The target is an HPt domain-containing protein from an unclassified Oleiphilus.

Target sequence: MIDIDALSARLGNNATIVEKILGIFTTQYDSGAPVFESAITSGNTEEIYHLAHSLKGALANMCADEDAAAAAELESAARSGEIPEAHLVSEMEARIRAINEQIHTHLG

Starting minibinder: SSEEEEEELEELEKFIEALKEGKASKEEILEFLDKLEEAVKDLGKFYLEILRALKEVLREAPDEALPIIAPQIAYFLEMVRDFIRN

The predicted pose of the binder on its target:
């Protein structure tokens, strides 16, 4: 989950910037389809790596450190040329949905 | 290349320090962010869109807001630095 208080404090309690960052995340990661589904179906571990790497960075930037660690686990497997285990992918997708829900609740 | 990455990281560190010390003008910050945009494109769309949002906030803000905005930009640049290193 995003630590919105920590994120806000780092951004000088500027609600406008915080809300822009949150909106940018949902625009990119709340598309209606699971983030990793296409890359996993195609067996494209390089694409899985890039998706996980980008997601890890986005989550860290929003102070969602536990969720960023989950993305790093997928990133590590994909970097080794492996398709991540299905339960790790399912957990990551559930985390993304929970974060998108958190953002939508925050933005009203 | 790793030499280009090291040079980019060194320049980034120097600019982060300038932001924290209040030594960067609005124009200097916008110029640095313009230069950084090419490198940030390689990090992914999320970082690029945040960078563009920060540039717009800075352009629209009164000059008196710079002491508040500059640390916010420094925080973002630290996240970029840490991401490039990892």

All structures and effects on binding described here come from computational prediction, and none from laboratory measurement.

Introduced into the starting binder, S to M at position 1 is a predicted setback for binding. The binder's terminal S1 has no stable contact with the target, yet the mutant cannot be placed reliably. The contacts do not explain this, and the starting design remains the running best.

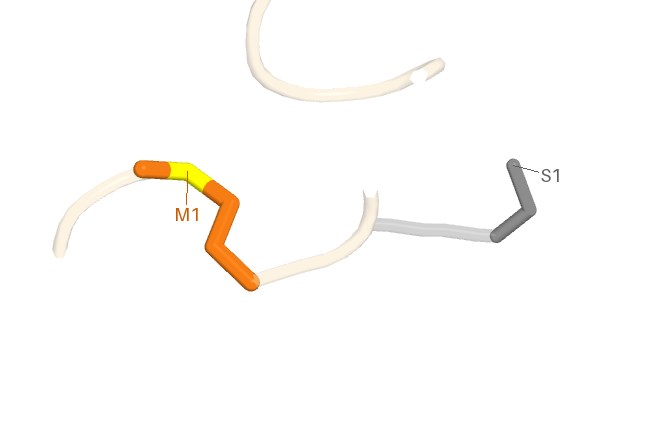
S to M at position 1, overlaid on the earlier pose with the old side chain gray and the new one orange; target residues, blue in the close-ups, are too distant to appear. The close-ups each come from a single predicted structure, whose polar contacts are dashed; the text goes by what most predictions agree on, which may be fewer bonds.

Carrying K to Q at position 45, Q to Y at 72 and F to S at 83, the binder is predicted to bind far worse than the running best. Originally, K45 rests against target Q28, Q72 hydrogen-bonds to the backbone of target L11, and F83 covers target H53 and G57. The mutant has no dependable pose. Losing the amide at 72 or the ring at 83 could matter, but the effects cannot be separated.

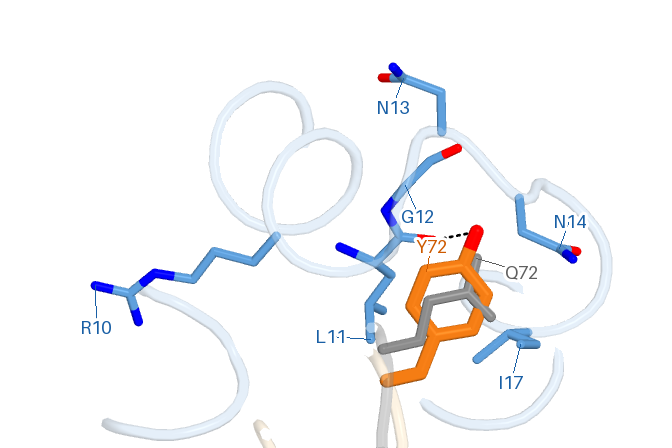
Q to Y at position 72, with target R10, L11, G12, N13, N14 and I17.

Consider Q to M at position 72, Y to S at 75 and F to R at 83. Relative to the running best, predicted affinity is sharply lowered. All three sit in the binder's fourth helix, where Y75 lies against target R10 and hydrogen-bonds to it and to the backbone of target N61. Stripping two aromatic rings and an amide from this face may leave too little to hold it, and its placement becomes uncertain.

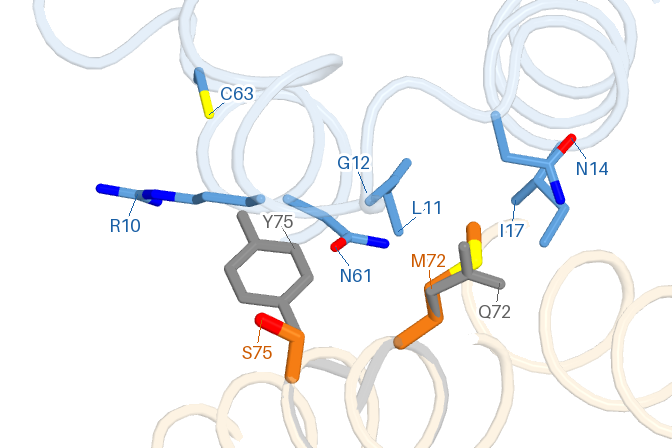
Q to M at position 72 and Y to S at 75, overlaid on the earlier pose near target R10, L11, N14 and N61.

With E to H at position 49, the modelled binder may well bind the target less avidly. E49, in the third helix, leans on target I24. A rigid imidazole may fit here less easily than a flexible acidic chain, although no reliable pose is available to show it.

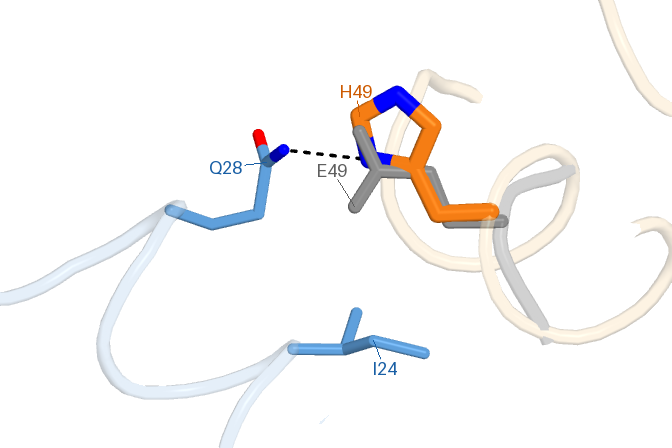
E to H at position 49, with target I24 and Q28.

Introduced together, Y to H at position 75, M to S at 79 and F to H at 83 are a setback for predicted binding. M79 ordinarily lies against target A60 and N61, between the contacts made by Y75 and F83. Each replacement is smaller and more polar, which plausibly reduces the surface buried by the fourth helix. The binder's position is again unresolved.

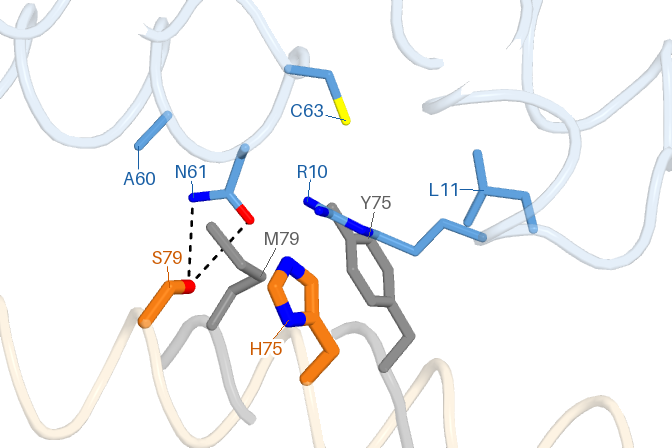
Y to H at position 75 and M to S at 79, with target R10, L11, A60, N61 and C63.

Carrying L to F at position 43, the binder is expected to bind much like the running best. L43, in the second helix, only grazes target S54, and F43 makes no lasting contact. Binder M79 also loses touch with target A60, so both contacts appear dispensable. The mutation is not kept.

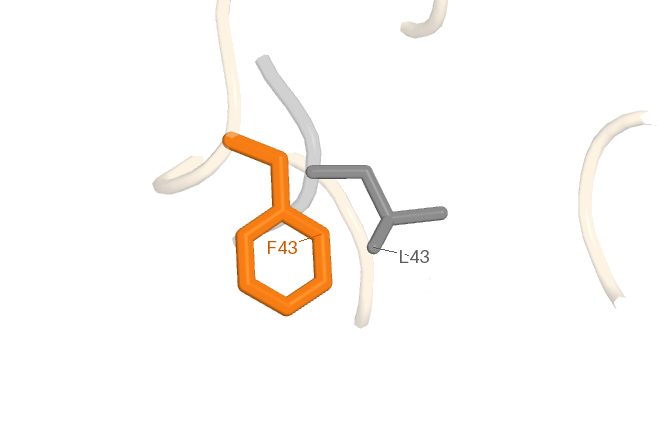
L to F at position 43, with no target residue close enough to be drawn.

Consider Y to R at position 47. Computed affinity falls far below that of the running best. The ring of binder Y47 lies over target G57 and the residue hydrogen-bonds to its backbone. Glycine leaves a helix surface exposed, which suits a flat ring. Flexible, charged arginine probably cannot reproduce that fit, and the mutant has no well-defined pose.

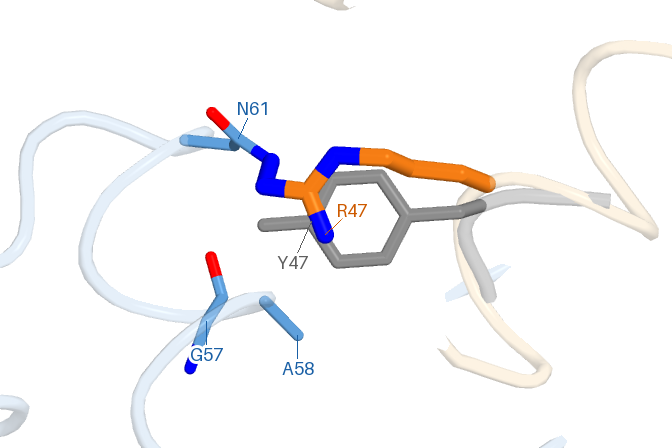
Y to R at position 47, with target G57, A58 and N61.

With K to R at position 45, F to L at 46 and E to Q at 49, the binder may well bind much less avidly, according to the prediction. F46 nestles among target I24, F25, A58, N61 and M62, and its backbone hydrogen-bonds to target Q28. Leucine may underfill this largely hydrophobic pocket, but the neighboring mutations could contribute, and the mutant's placement is unreliable.

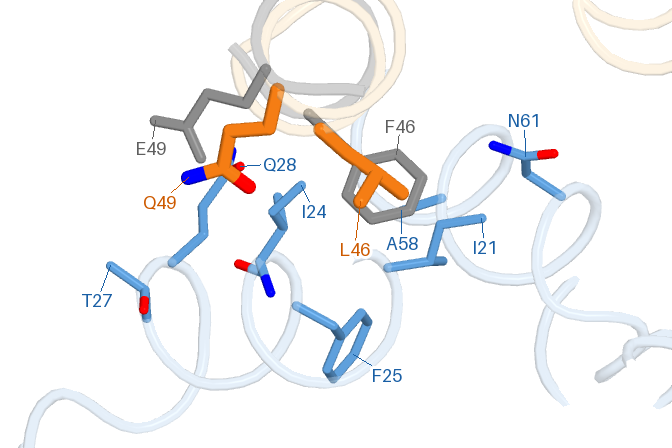
F to L at position 46 and E to Q at 49, overlaid on the earlier pose near target I21, I24, F25, Q28, A58 and N61.

On its own, I to M at position 50 is a predicted setback. Binder I50 sits against target I21, whereas M50 meets target I24, T27 and Q28 in a different binding pose. The compact, branched isoleucine may help hold the third helix in register in a way that methionine does not.

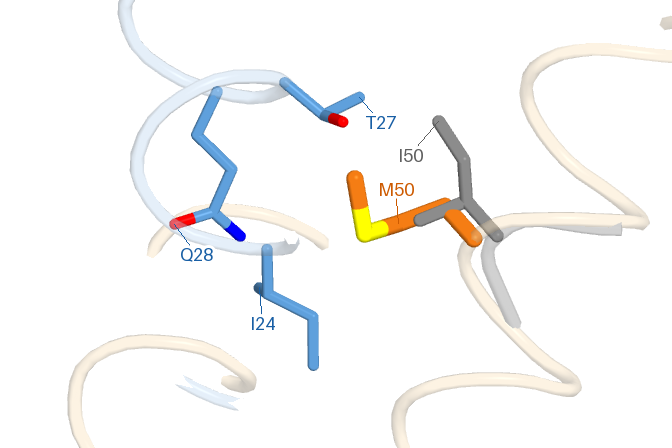
I to M at position 50, with the old binder overlaid on the new pose near target I24, T27 and Q28.

Carrying F to M at position 46, the binder is predicted to bind far worse than the running best. Methionine is hydrophobic but lacks the broad, rigid ring that occupies the pocket around target F25 and M62. No trustworthy pose remains, suggesting that the pocket needs shape as well as hydrophobicity.

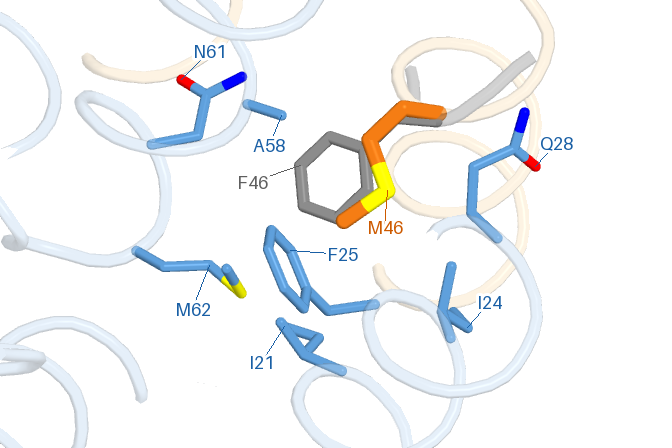
F to M at position 46, with target I21, I24, F25, Q28, A58, N61 and M62.

Consider K to A at position 45. Predicted affinity is neither appreciably raised nor lowered. Where the binder's lysine rests against target Q28, alanine just brushes it, so the long charged chain seems to give little net benefit. The mutation is not carried forward.

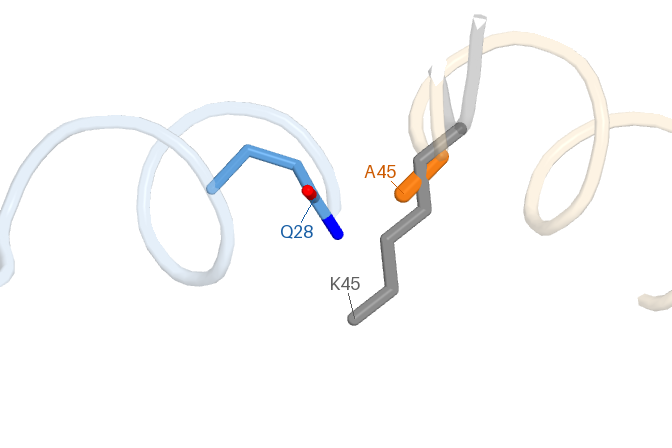
K to A at position 45, with target Q28.

With K to Y at position 45, L to R at 54 and Y to E at 75, the modelled binder may well bind less avidly. The mutations add bulk beside target Q28, put a charge where L54 meets the hydrophobic target I17, and remove the ring next to target R10. Glutamate could in principle pair with that arginine, but no settled pose emerges and no single cause can be assigned.

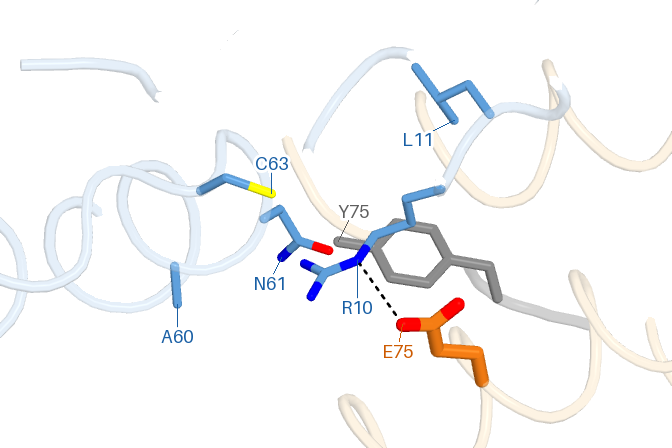
Y to E at position 75, with target R10, L11, A60, N61 and C63.

Introduced into the binder, E to D at position 49, A to F at 53 and P to K at 71 are a predicted improvement. D49 keeps the contact with target I24, and F53 reaches target I17 as well as K20, which alanine already touches. Position 71 has no stable target contact before or after. Binder Y75 gains contact with target L11, while V57 loses target I17 and M79 loses target A60. The added ring may bury more surface, and removing proline may steady the fourth helix, but no mutation is tested alone. All three are kept in the new running best.

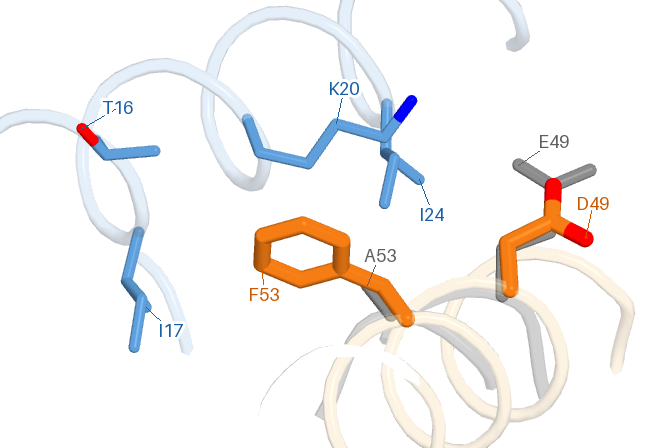
A to F at position 53 and E to D at 49, with target T16, I17, K20 and I24.

Carrying K to G at position 45, this binder is predicted to bind far better than the running best. Lysine and glycine both make only marginal contact with target Q28, but binder D49 now hydrogen-bonds to it. Since alanine is neutral in the earlier background, shortening the side chain may not be the whole reason. Glycine's backbone freedom, or its pairing with D49, may let the third helix settle. This design becomes the running best.

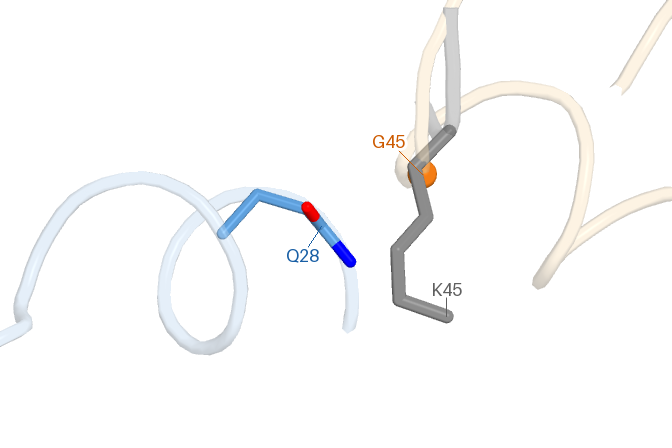
K to G at position 45, with target Q28.

Consider Y to F at position 47. Relative to the running best, computed affinity is greatly lowered. At this stage Y47 hydrogen-bonds to target N61. F47 still lies against target G57 and N61 but cannot form that bond. Binder M79 also loses its backbone hydrogen bond to N61, and a new one from Q72 to the target L11 backbone does not compensate. Together with the arginine result, this suggests a need for a hydroxyl held in place by a ring.

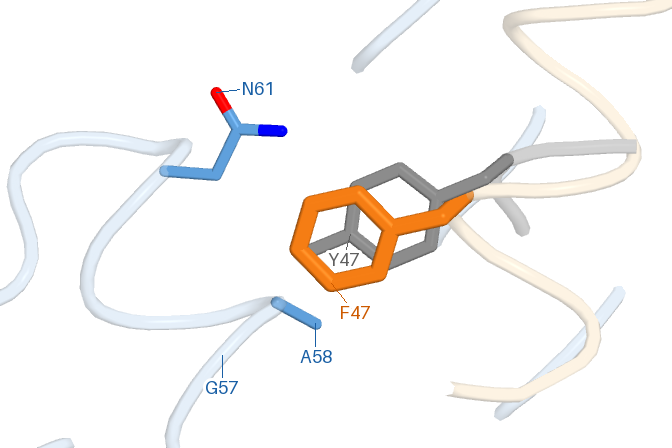
Y to F at position 47, with target G57, A58 and N61.

With I to Q at position 68, the binder may well bind much less avidly in the model. I68, in the fourth helix, has no persistent target contact, and Q68 merely skims target N14. These contacts do not account for the loss; isoleucine may instead support the binder's own fold.

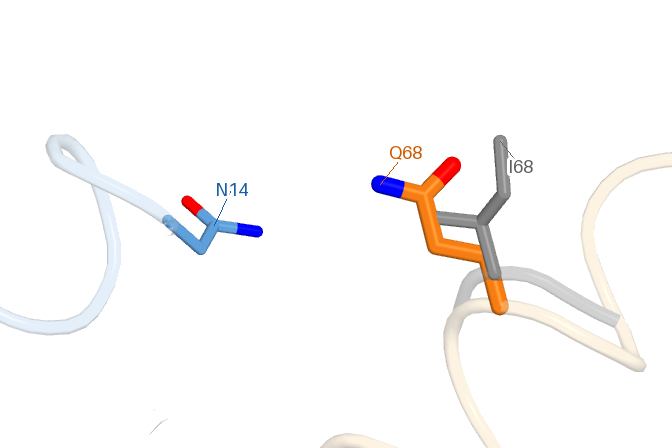
I to Q at position 68, with target N14.

Introduced alone, F to H at position 83 is a large setback for predicted binding. Binder F83 covers target S54 and G57, whereas H83 holds no contact and the binder adopts another pose. This shallow patch seems to prefer a nonpolar ring, consistent with the losses in the earlier combinations that replace F83.

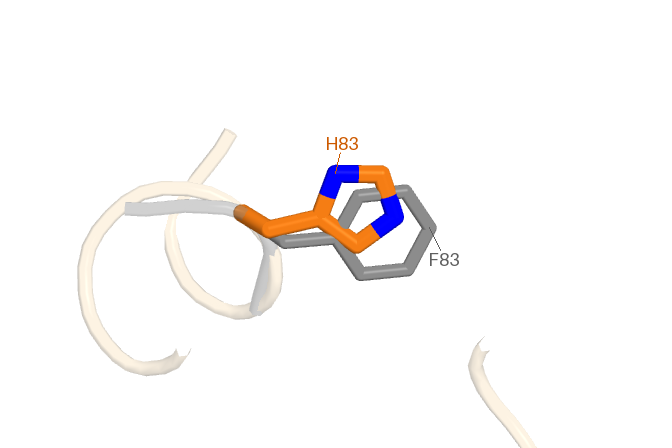
F to H at position 83, with the old binder overlaid on the new pose and no target residue close enough to be drawn.

The best design overall carries K to G at position 45, E to D at 49, A to F at 53 and P to K at 71. It is predicted to bind far better than the starting design, with a confidently modelled interface.

Final sequence: SSEEEEEELEELEKFIEALKEGKASKEEILEFLDKLEEAVKDLGGFYLDILRFLKEVLREAPDEALPIIAKQIAYFLEMVRDFIRN

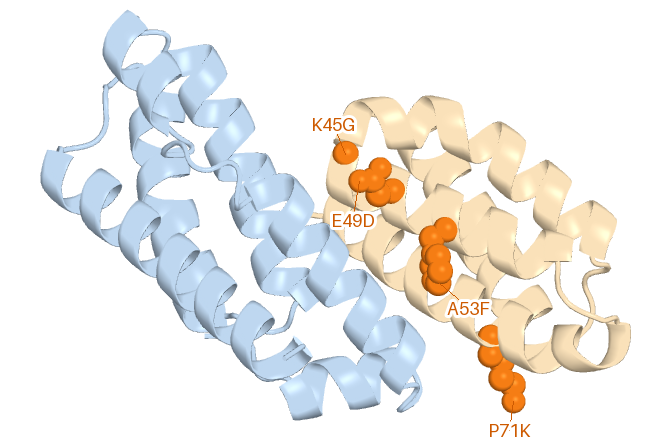
The final complex, with the target pale blue, the binder pale orange and the side chains that differ from the start as orange spheres.

The predictions favor a binder whose third helix lays hydrophobic side chains along target I17, I21 and I24. F46 fills the pocket at target F25, A58 and M62, branched I50 meets I21 and I24, and F53, tested only in combination, covers I17 and K20. Polar contacts flank this strip: Y47 hydrogen-bonds to target N61, and D49, with glycine at 45, to target Q28.

On the fourth helix, the predictions favor F83 over target S54 and G57, and isoleucine at 68. Binder Q72 meets target N14 and I17, Y75 meets L11 and G12, and M79 meets N61, although their individual importance is not isolated. Binder D82 forms a salt bridge with target R10, and N86 hydrogen-bonds to target K56 and the H53 backbone; neither is mutated. The changes to avoid are methionine at 1, 46 or 50, arginine or phenylalanine at 47, histidine at 49 or 83, glutamine at 68, and joint replacement of the fourth helix's large contact residues with polar ones.